Designing a minibinder against an endoribonuclease L-PSP/chorismate mutase-like protein

The target is an endoribonuclease L-PSP/chorismate mutase-like domain-containing protein from Hyphomicrobiales.

Target sequence: MNKFNLPDPVPANGNYTPYHIDGNLIYISGQLPIRDGKLVTTAGDNSFVEIAQLQMEIVTLNILSHVMSAVDGDKNRIKSCVKLTAYLVPPEGFFEHALISNIGSDMINDFLKPPQNHTRTTIGIKSLPLGSLVEADAIFKITE

Starting binder: DPVYAFRFKTEEDAEAFAEELEEWAEENGYDVEVVGDPDPDEPIELVLFMGIVYAFALLKRRR

Predicted starting complex, target first:
């Protein structure tokens, strides 16, 4: 499963950069589940888990598109993910946050097949822009 | 106006769905755009990731 084409990197919406390289680390700004400036969601009546898992997929694709841009398309320069931080807007009574962030972790691991898993934080918050249910940021390690 | 995402196992299935969605939209009073910039050899731009094909569509009800 080596075939991929990632979406175009989503530009920053503000006075900051989508990523910042410092030495052998790439810091990725929080990504939202958007394409062409619009919220991505499921069609029809879907559960929180179904919608949030899709949105985590889109967020992770957006993270990976920025990492690939940062290494000028040379995937072999990406050693590993160091940290994934996920921010969720769950309904009252939902406490299975890892069901959502595991999607992002699985995609990163499938893409990179790193020798070591990344660290992770997943937390619930009150709201995200556009009514998003998921945001995430990440740090990656690269070769020079 | 959100973007709707759909998952498929193959590019052929995604392309067939896009055609059916456009036909459905025409019959039901929607304008639809499958998101992507088609090129002559691949008329629908799709996102491919680790055995999953993502297609994206905008739906707008006609005035």
């Amino acid at each position: 499963m080596n075939k991929f084409n990632l979406p175009d990197p989503v530009p920053a919406n503000g006075n900051y950069t989508p990523y910042h390289i410092d030495g052998n680390l790439i810091y990725i700004s929080g990504q939202l589940p958007i394409r062409d400036g619009k919220l991505v969601t499921t069609a029809g009546d879907n559960s929180f888990v179904e919608i949030a898992q899709l949105q985590m997929e889109i967020v992770t694709l957006n993270i990976l598109s920025h990492v690939m841009s940062a290494v000028d398309g040379d995937k072999n320069r990406i050693k590993s993910c160091v940290k994934l931080t996920a921010y969720l807007v769950p309904p009252e009574g939902f406490f299975e946050h890892a069901l959502i962030s595991n999607i992002g972790s699985d995609m990163i691991n499938d893409f990179l097949k790193p020798p070591q898993n990344h660290t992770r934080t997943t937390i619930g918050i009150k709201s995200l822009p556009l009514g998003s249910l998921v945001e995430a940021d990440a740090i990656f390690k690269i070769t020079e | 106006d959100p973007v709707y995402a759909f998952r498929f196992k193959t590019e052929e299935d995604a392309e067939a769905f896009a055609e059916e969605l456009e036909e459905w939209a025409e019959e039901n009073g929607y304008d639809v755009e499958v998101v992507g910039d088609p090129d002559p050899d691949e008329p629908i731009e799709l996102v491919l990731f680790m055995g999953i094909v993502y297609a994206f569509a905008l739906l707008k009800r006609r005035r």

Every structure here is predicted, and every judgment about binding is computed from those structures rather than measured.

1. The first swap is F49I, on the binder's third strand, where the phenylalanine lies against target L6, L61, L64, M107 and F111. The mutant scores below the starting design, which remains the incumbent. Isoleucine touches only target N5 and L61, and neighboring binder residues L46 and V47 lose their hold on target N5 and P7. A shorter, branched side chain probably cannot fill this hydrophobic pocket.

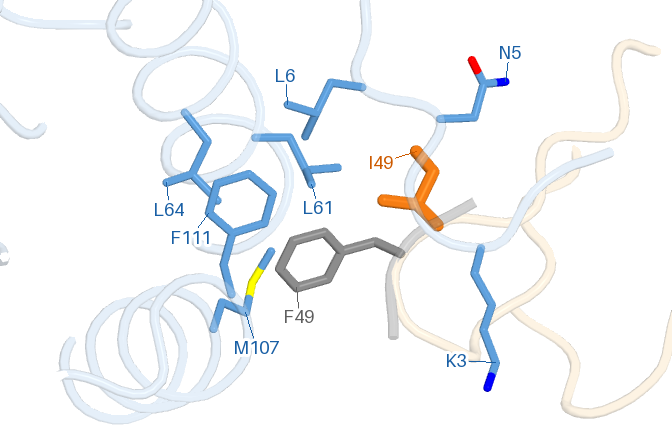
F49I, with the old side chain gray, the new one orange, and target residues including L6, L61, L64, M107 and F111 blue. The close-ups each come from a single predicted structure, whose polar contacts are dashed; the description keeps to bonds found in a majority of the models.

2. Next come V35F and L48P. Binder V35, in a loop, touches target R35 and D36, while L48 rests on target K3, F4 and N5 and pairs its backbone with N5. The mutant scores about level with the incumbent and is not kept. The pose shifts, P48 has no lasting contact, and F35 retains only target R35. Binder D37 picks up target P7 and a salt bridge to R35, which may offset the losses.

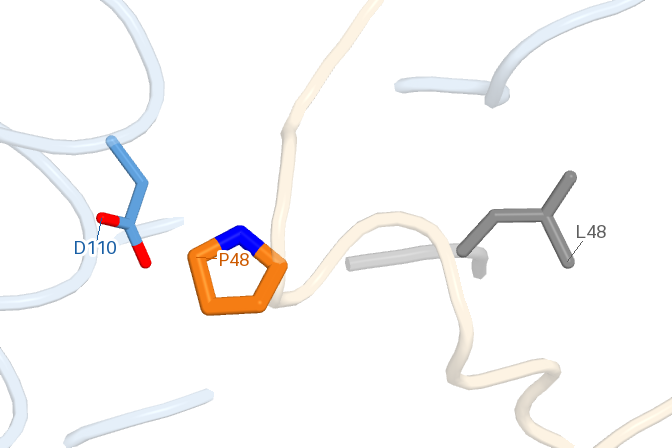
L48P near target D110, with the old binder laid onto the new pose.

3. D1T changes the binder's first residue, which only grazes target K38. The score is essentially unchanged, and the incumbent stays. Threonine grazes the same lysine, so the acid seems to contribute little at this stage.

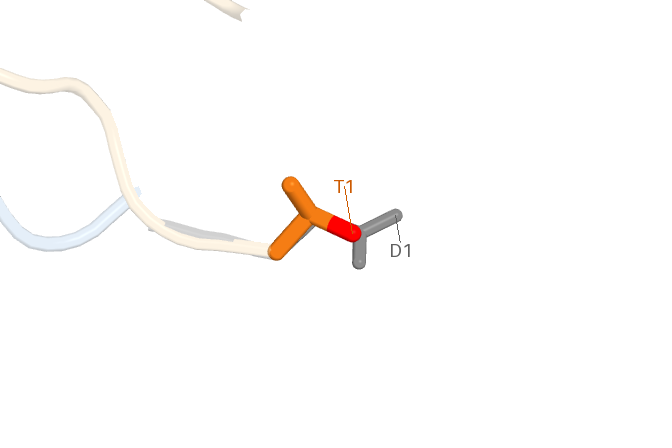
D1T, with no target residue near enough to be drawn.

4. L48R puts a long, charged side chain in place of the leucine lying along target K3, F4 and N5. This mutant ties with the incumbent and is set aside. Arginine gives up K3 and F4 but keeps both the packing and the backbone pairing with N5, suggesting that the main chain matters more here than a hydrophobic side chain.

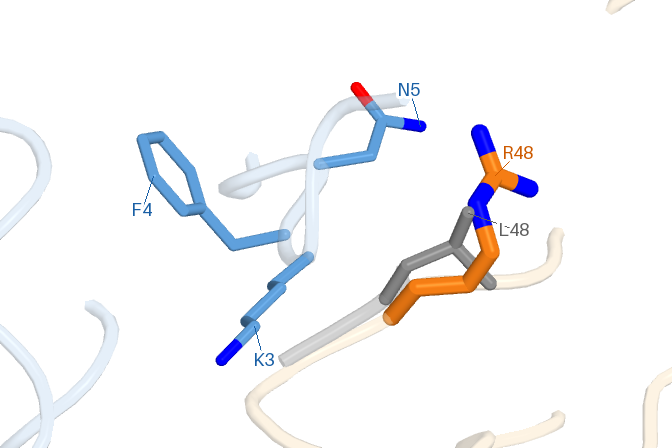
L48R beside target K3, F4 and N5.

5. R7K alters a first-strand residue that leans on target L54 and forms a salt bridge with E57. The score hardly moves, so arginine stays. Lysine preserves the bridge and packs against E57 instead of L54; either positive side chain appears to serve.

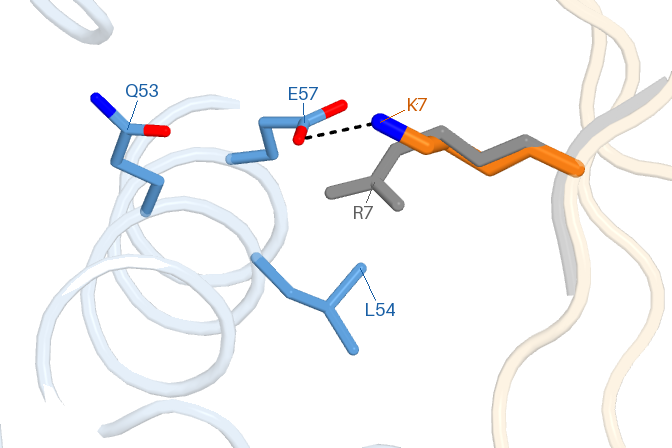
R7K with target Q53, L54 and E57.

6. P2V and L48I are made together. Binder P2 sits on target T41, just ahead of the first strand, and L48 runs along target K3 to N5. The mutant scores above the incumbent and replaces it. V2 adds target L39, binder D1 settles onto target K38, and I48 reproduces the leucine's contacts. Valine may extend the strand better than proline, but the two swaps cannot be separated.

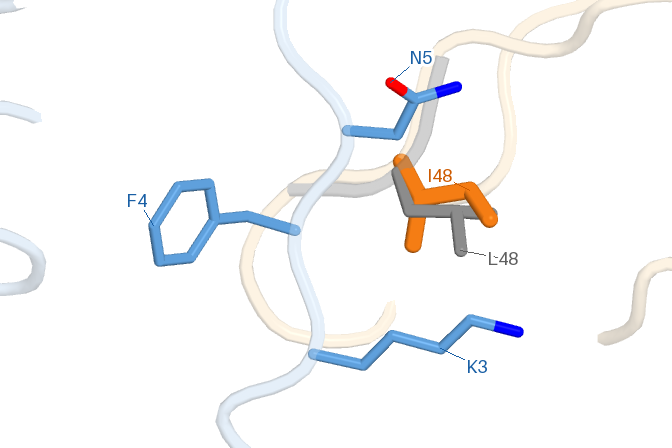
L48I against target K3, F4 and N5.

7. This mutant combines V2T, A5K, G36K and G51F. Binder V2 touches target L39 and T41, and A5 pairs its backbone with T41 while facing L54. In the binder's loops, G36 brushes target R35 and G51 has no regular partner. It scores far below the incumbent, and no reliable pose emerges. Lysine may be too large for the space at position 5, though any of the swaps could contribute.

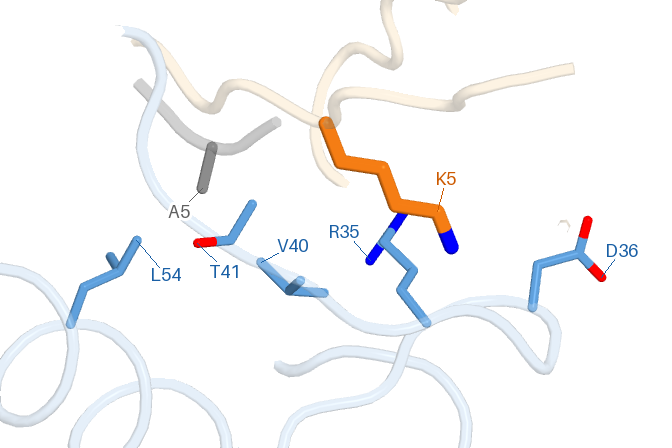
A5K laid onto the earlier design's pose, with target R35, D36, V40, T41 and L54.

8. D1S, F6Y, R7Q and F49M change the binder's contacts with target K38, A43, the L54/E57 patch and the hydrophobic pocket, respectively. The score falls far below the incumbent's, with no dependable placement of the binder. Removing both the charge that meets E57 and the ring that fills the pocket is a plausible cause, but an unproven one.

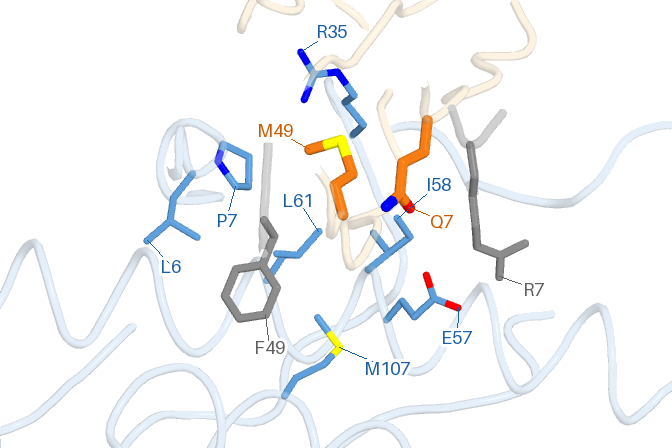
F49M and R7Q laid onto the earlier design's pose, with target residues including L6, E57, L61 and M107.

9. F6M and F49Y replace the phenylalanines on target A43 and in the pocket. The mutant scores far below the incumbent. The pose shifts and M6 scarcely reaches A43. Y49 keeps target L6 and L61 but leaves L64, M107 and F111, instead touching N5 and P7 and hydrogen-bonding to R35. The hydroxyl may be unwelcome in so nonpolar a site, although F6M could share the blame.

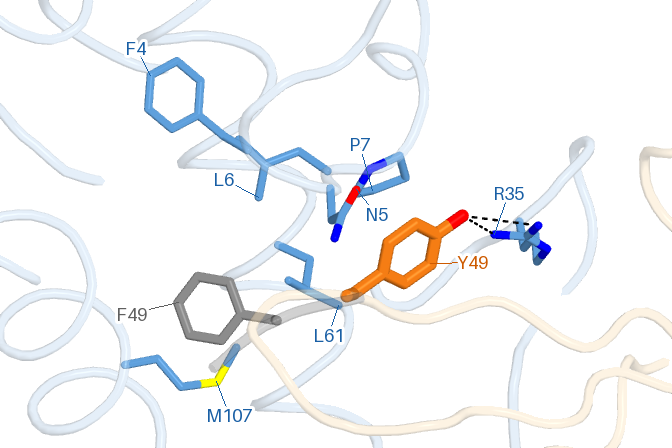
F49Y among target residues including L6, P7, R35, L61 and M107.

10. L58R changes a fourth-strand leucine that rests on target K38. It scores above the incumbent and is carried forward. Arginine still packs on K38, despite bringing like charges together, and binder M50 gains a backbone hydrogen bond with target K3 at the other end of the interface. That bond may help, but the local contacts do not explain the gain.

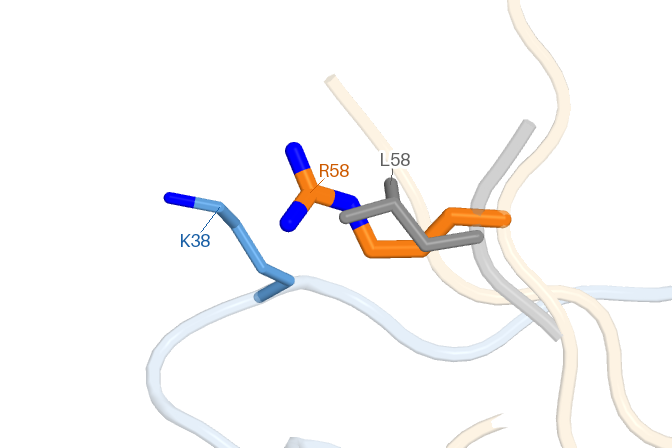
L58R next to target K38.

11. D1Q is paired with F49Y. Binder D1 now only skims target K38 and L39, while F49 occupies its usual pocket. The mutant lands far below the incumbent, without a trustworthy pose. Since position 1 tolerated threonine, and tyrosine at 49 has now appeared in both this mutant and the ninth, the tyrosine is the likelier cause.

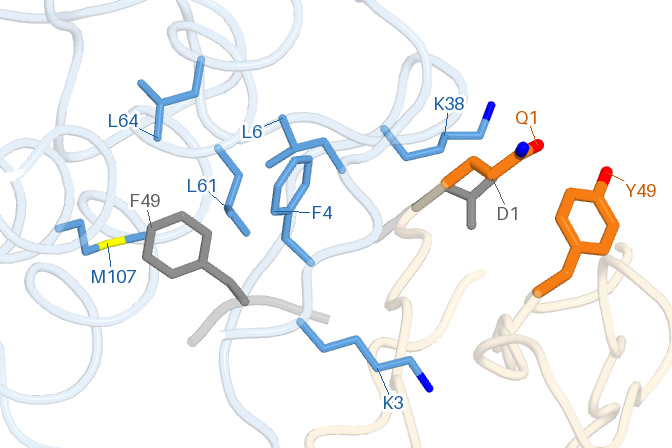
F49Y and D1Q laid onto the earlier design's pose, with target residues including L6, K38, L61, L64 and M107.

12. I48P replaces the isoleucine that covers target K3 to N5 and pairs with the N5 backbone. It scores below the incumbent. Proline retains packing and a hydrogen bond with N5 but loses K3 and F4; binder V47 leaves target P7, and F49 leaves target L64. Lacking an amide hydrogen, proline probably disturbs the strand that positions F49. Its earlier neutral showing came with a second swap and a shifted pose.

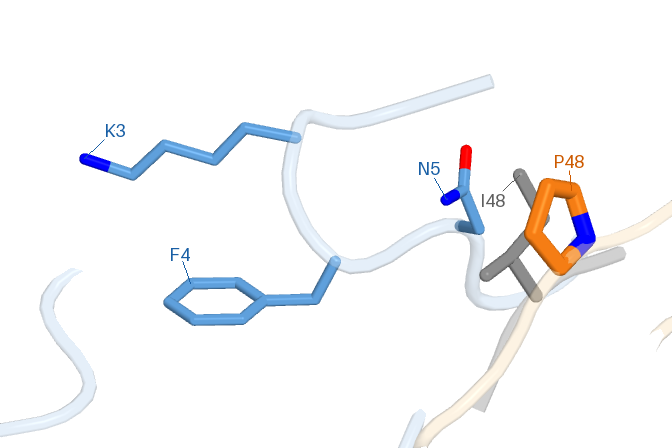
I48P alongside target K3, F4 and N5.

13. F49V puts valine in place of the ring that contacts target L6, L61, L64, M107 and F111. The score drops far below the incumbent's. Like isoleucine, valine reaches only target N5 and L61, and binder V3 also slips off target V40. Hydrophobicity alone is apparently not enough for this pocket, which seems to need the ring's size and shape.

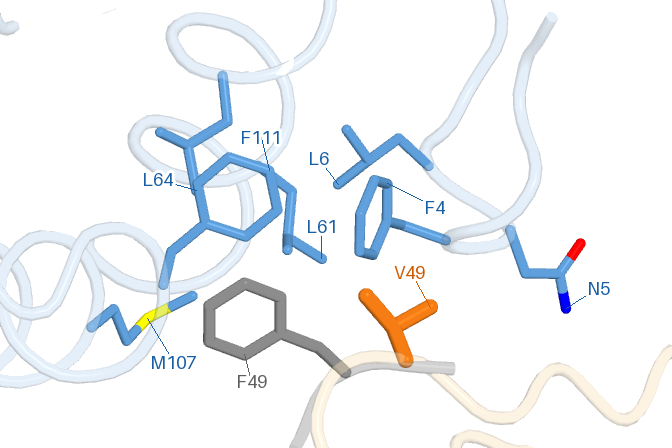
F49V with target residues including L6, L61, L64, M107 and F111.

14. V2M and A5I enlarge the binder residue on target T41 and the alanine facing target L54. This mutant scores far below the incumbent and cannot be placed with confidence. As with lysine, extra bulk at position 5 could push the paired strands apart, though position 2 changes in both cases too.

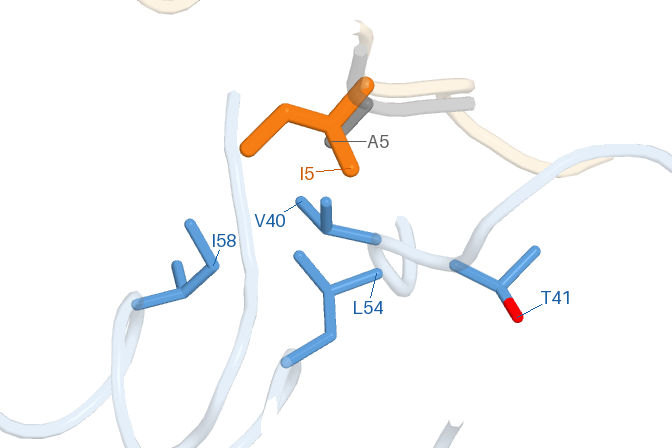
A5I near target V40, T41, L54 and I58.

15. V3M, I48N, M50S and F56D come together. Binder V3 pairs with the backbone of target L39 and T41 and touches K38 and V40; I48 pairs with target N5. M50 bonds to target K3 and packs on N2 and F111, and F56 covers target R35, V40 and I58. The result is far below the incumbent, with no convincing pose. Placing an acid against V40 and I58 looks costly, but its effect is not isolated.

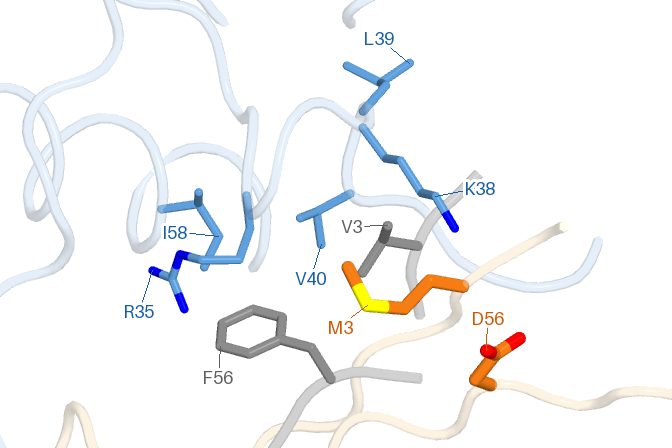
V3M and F56D with target R35, K38, L39, V40 and I58.

16. The swaps here are P38G, V47I, I48R and M50G. Binder P38 is a loop residue with no steady partner, V47 touches target P7, I48 lies along target K3 to N5, and M50 meets target N2, K3 and F111. The mutant scores above the incumbent and takes its place. I47 spans target N5, L6 and P7, R48 and G50 keep their backbone bonds to N5 and K3, and F49 now also reaches target F4. Binder G36 bonds to target D36, and E45 forms a salt bridge with target R35, though that bridge also appears in lower-scoring mutants. A closer fit along the target's N-terminal stretch may explain the gain, which belongs to the swaps as a group.

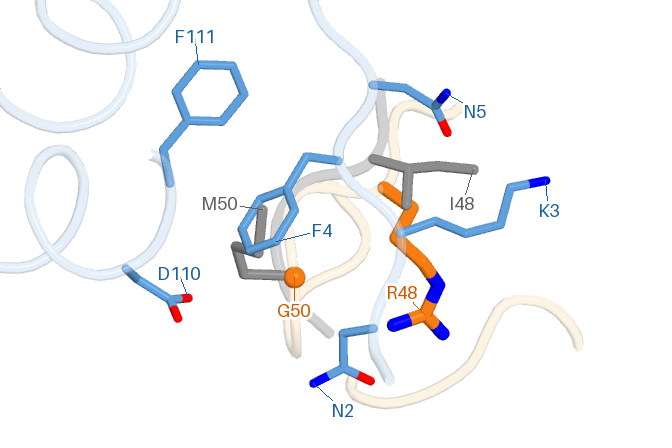
M50G and I48R with target residues including N2, K3, F4, N5 and F111.

17. A5G removes the methyl group against target L54, and F49M replaces the ring in the pocket. The mutant scores far below the incumbent. G5 keeps its backbone bond to target T41 but loses L54. M49 holds target F4, L6 and L61 but not L64, M107 or F111, and binder I47 loses target N5 and L6. Both sites seem underfilled, and their shares of the loss are unknown.

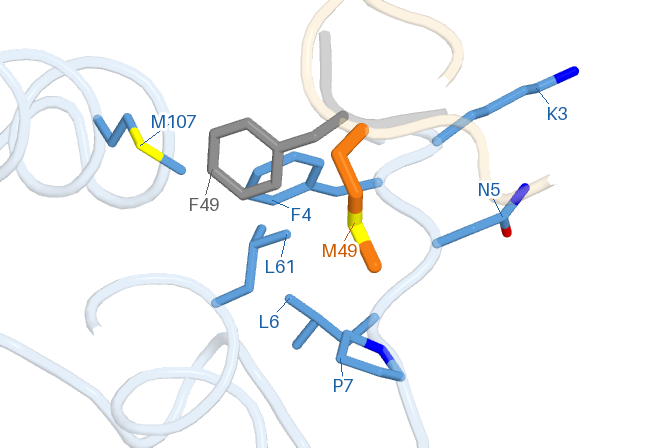
F49M with target residues including F4, L6, L61 and M107.

18. This mutant carries V34T, I47F, Y54F and F56L. Binder V34 brushes target D36, I47 spans target N5 to P7, Y54 packs on target E57 and L61 and hydrogen-bonds to E57, and F56 covers target V40 and I58. It scores below the incumbent. T34 still only brushes D36, F47 loses L6, F54 keeps its packing without the hydrogen bond, and L56 trades V40 and I58 for target R35. These losses probably add up.

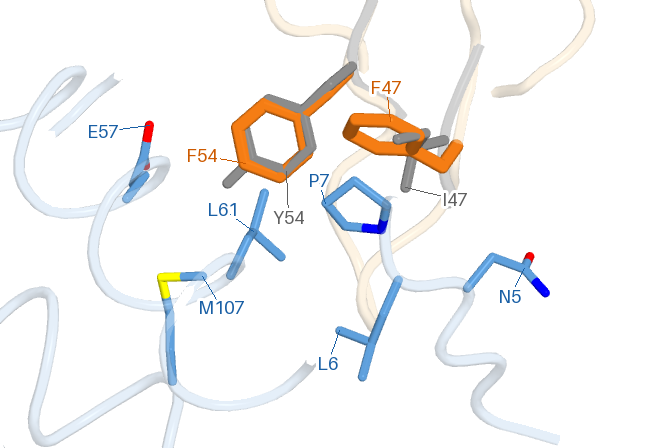
I47F and Y54F with target residues including N5, L6, P7, E57 and L61.

The best design is mutant 16, which carries P2V, P38G, V47I, L48R, M50G and L58R relative to the start. It scores far above the starting design, and its interface is predicted with confidence.

Final binder: DVVYAFRFKTEEDAEAFAEELEEWAEENGYDVEVVGDGDPDEPIELIRFGGIVYAFARLKRRR

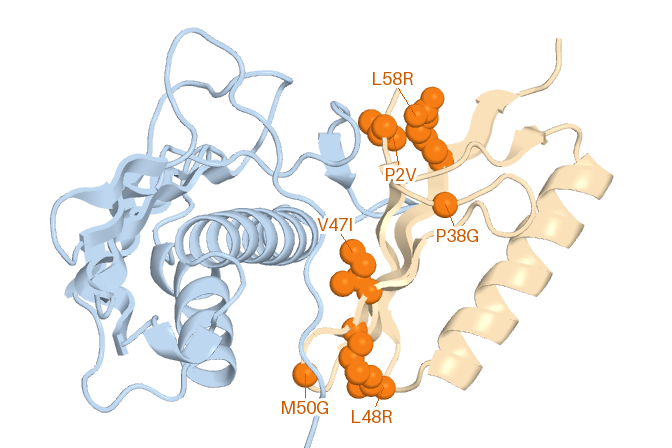
The final complex, with the target pale blue, the binder pale orange, and side chains that differ from the start as orange spheres.

Against this target, the predictions most clearly favor phenylalanine at binder position 49, in the pocket of target F4, L6, L61, L64, M107 and F111. Isoleucine and valine each score lower on their own, and every mutant with methionine or tyrosine there does too.

They also favor backbone pairing on either side: binder V3 and A5 with target L39 and T41, and binder 48 and 50 with target N5 and K3. Position 48 accepts leucine, isoleucine or arginine, but proline is best avoided. On evidence from combined swaps, position 5 suits alanine rather than glycine or something bulky, while valine at 2, isoleucine at 47 and glycine at 50 fit well.

Around these, the models favor a positive residue at binder 7 and a tyrosine at 54 for target E57 and, tentatively, phenylalanines at 6 for target A43 and at 56 for target V40 and I58. Arginine at 58 scores above leucine, for reasons the contacts leave open.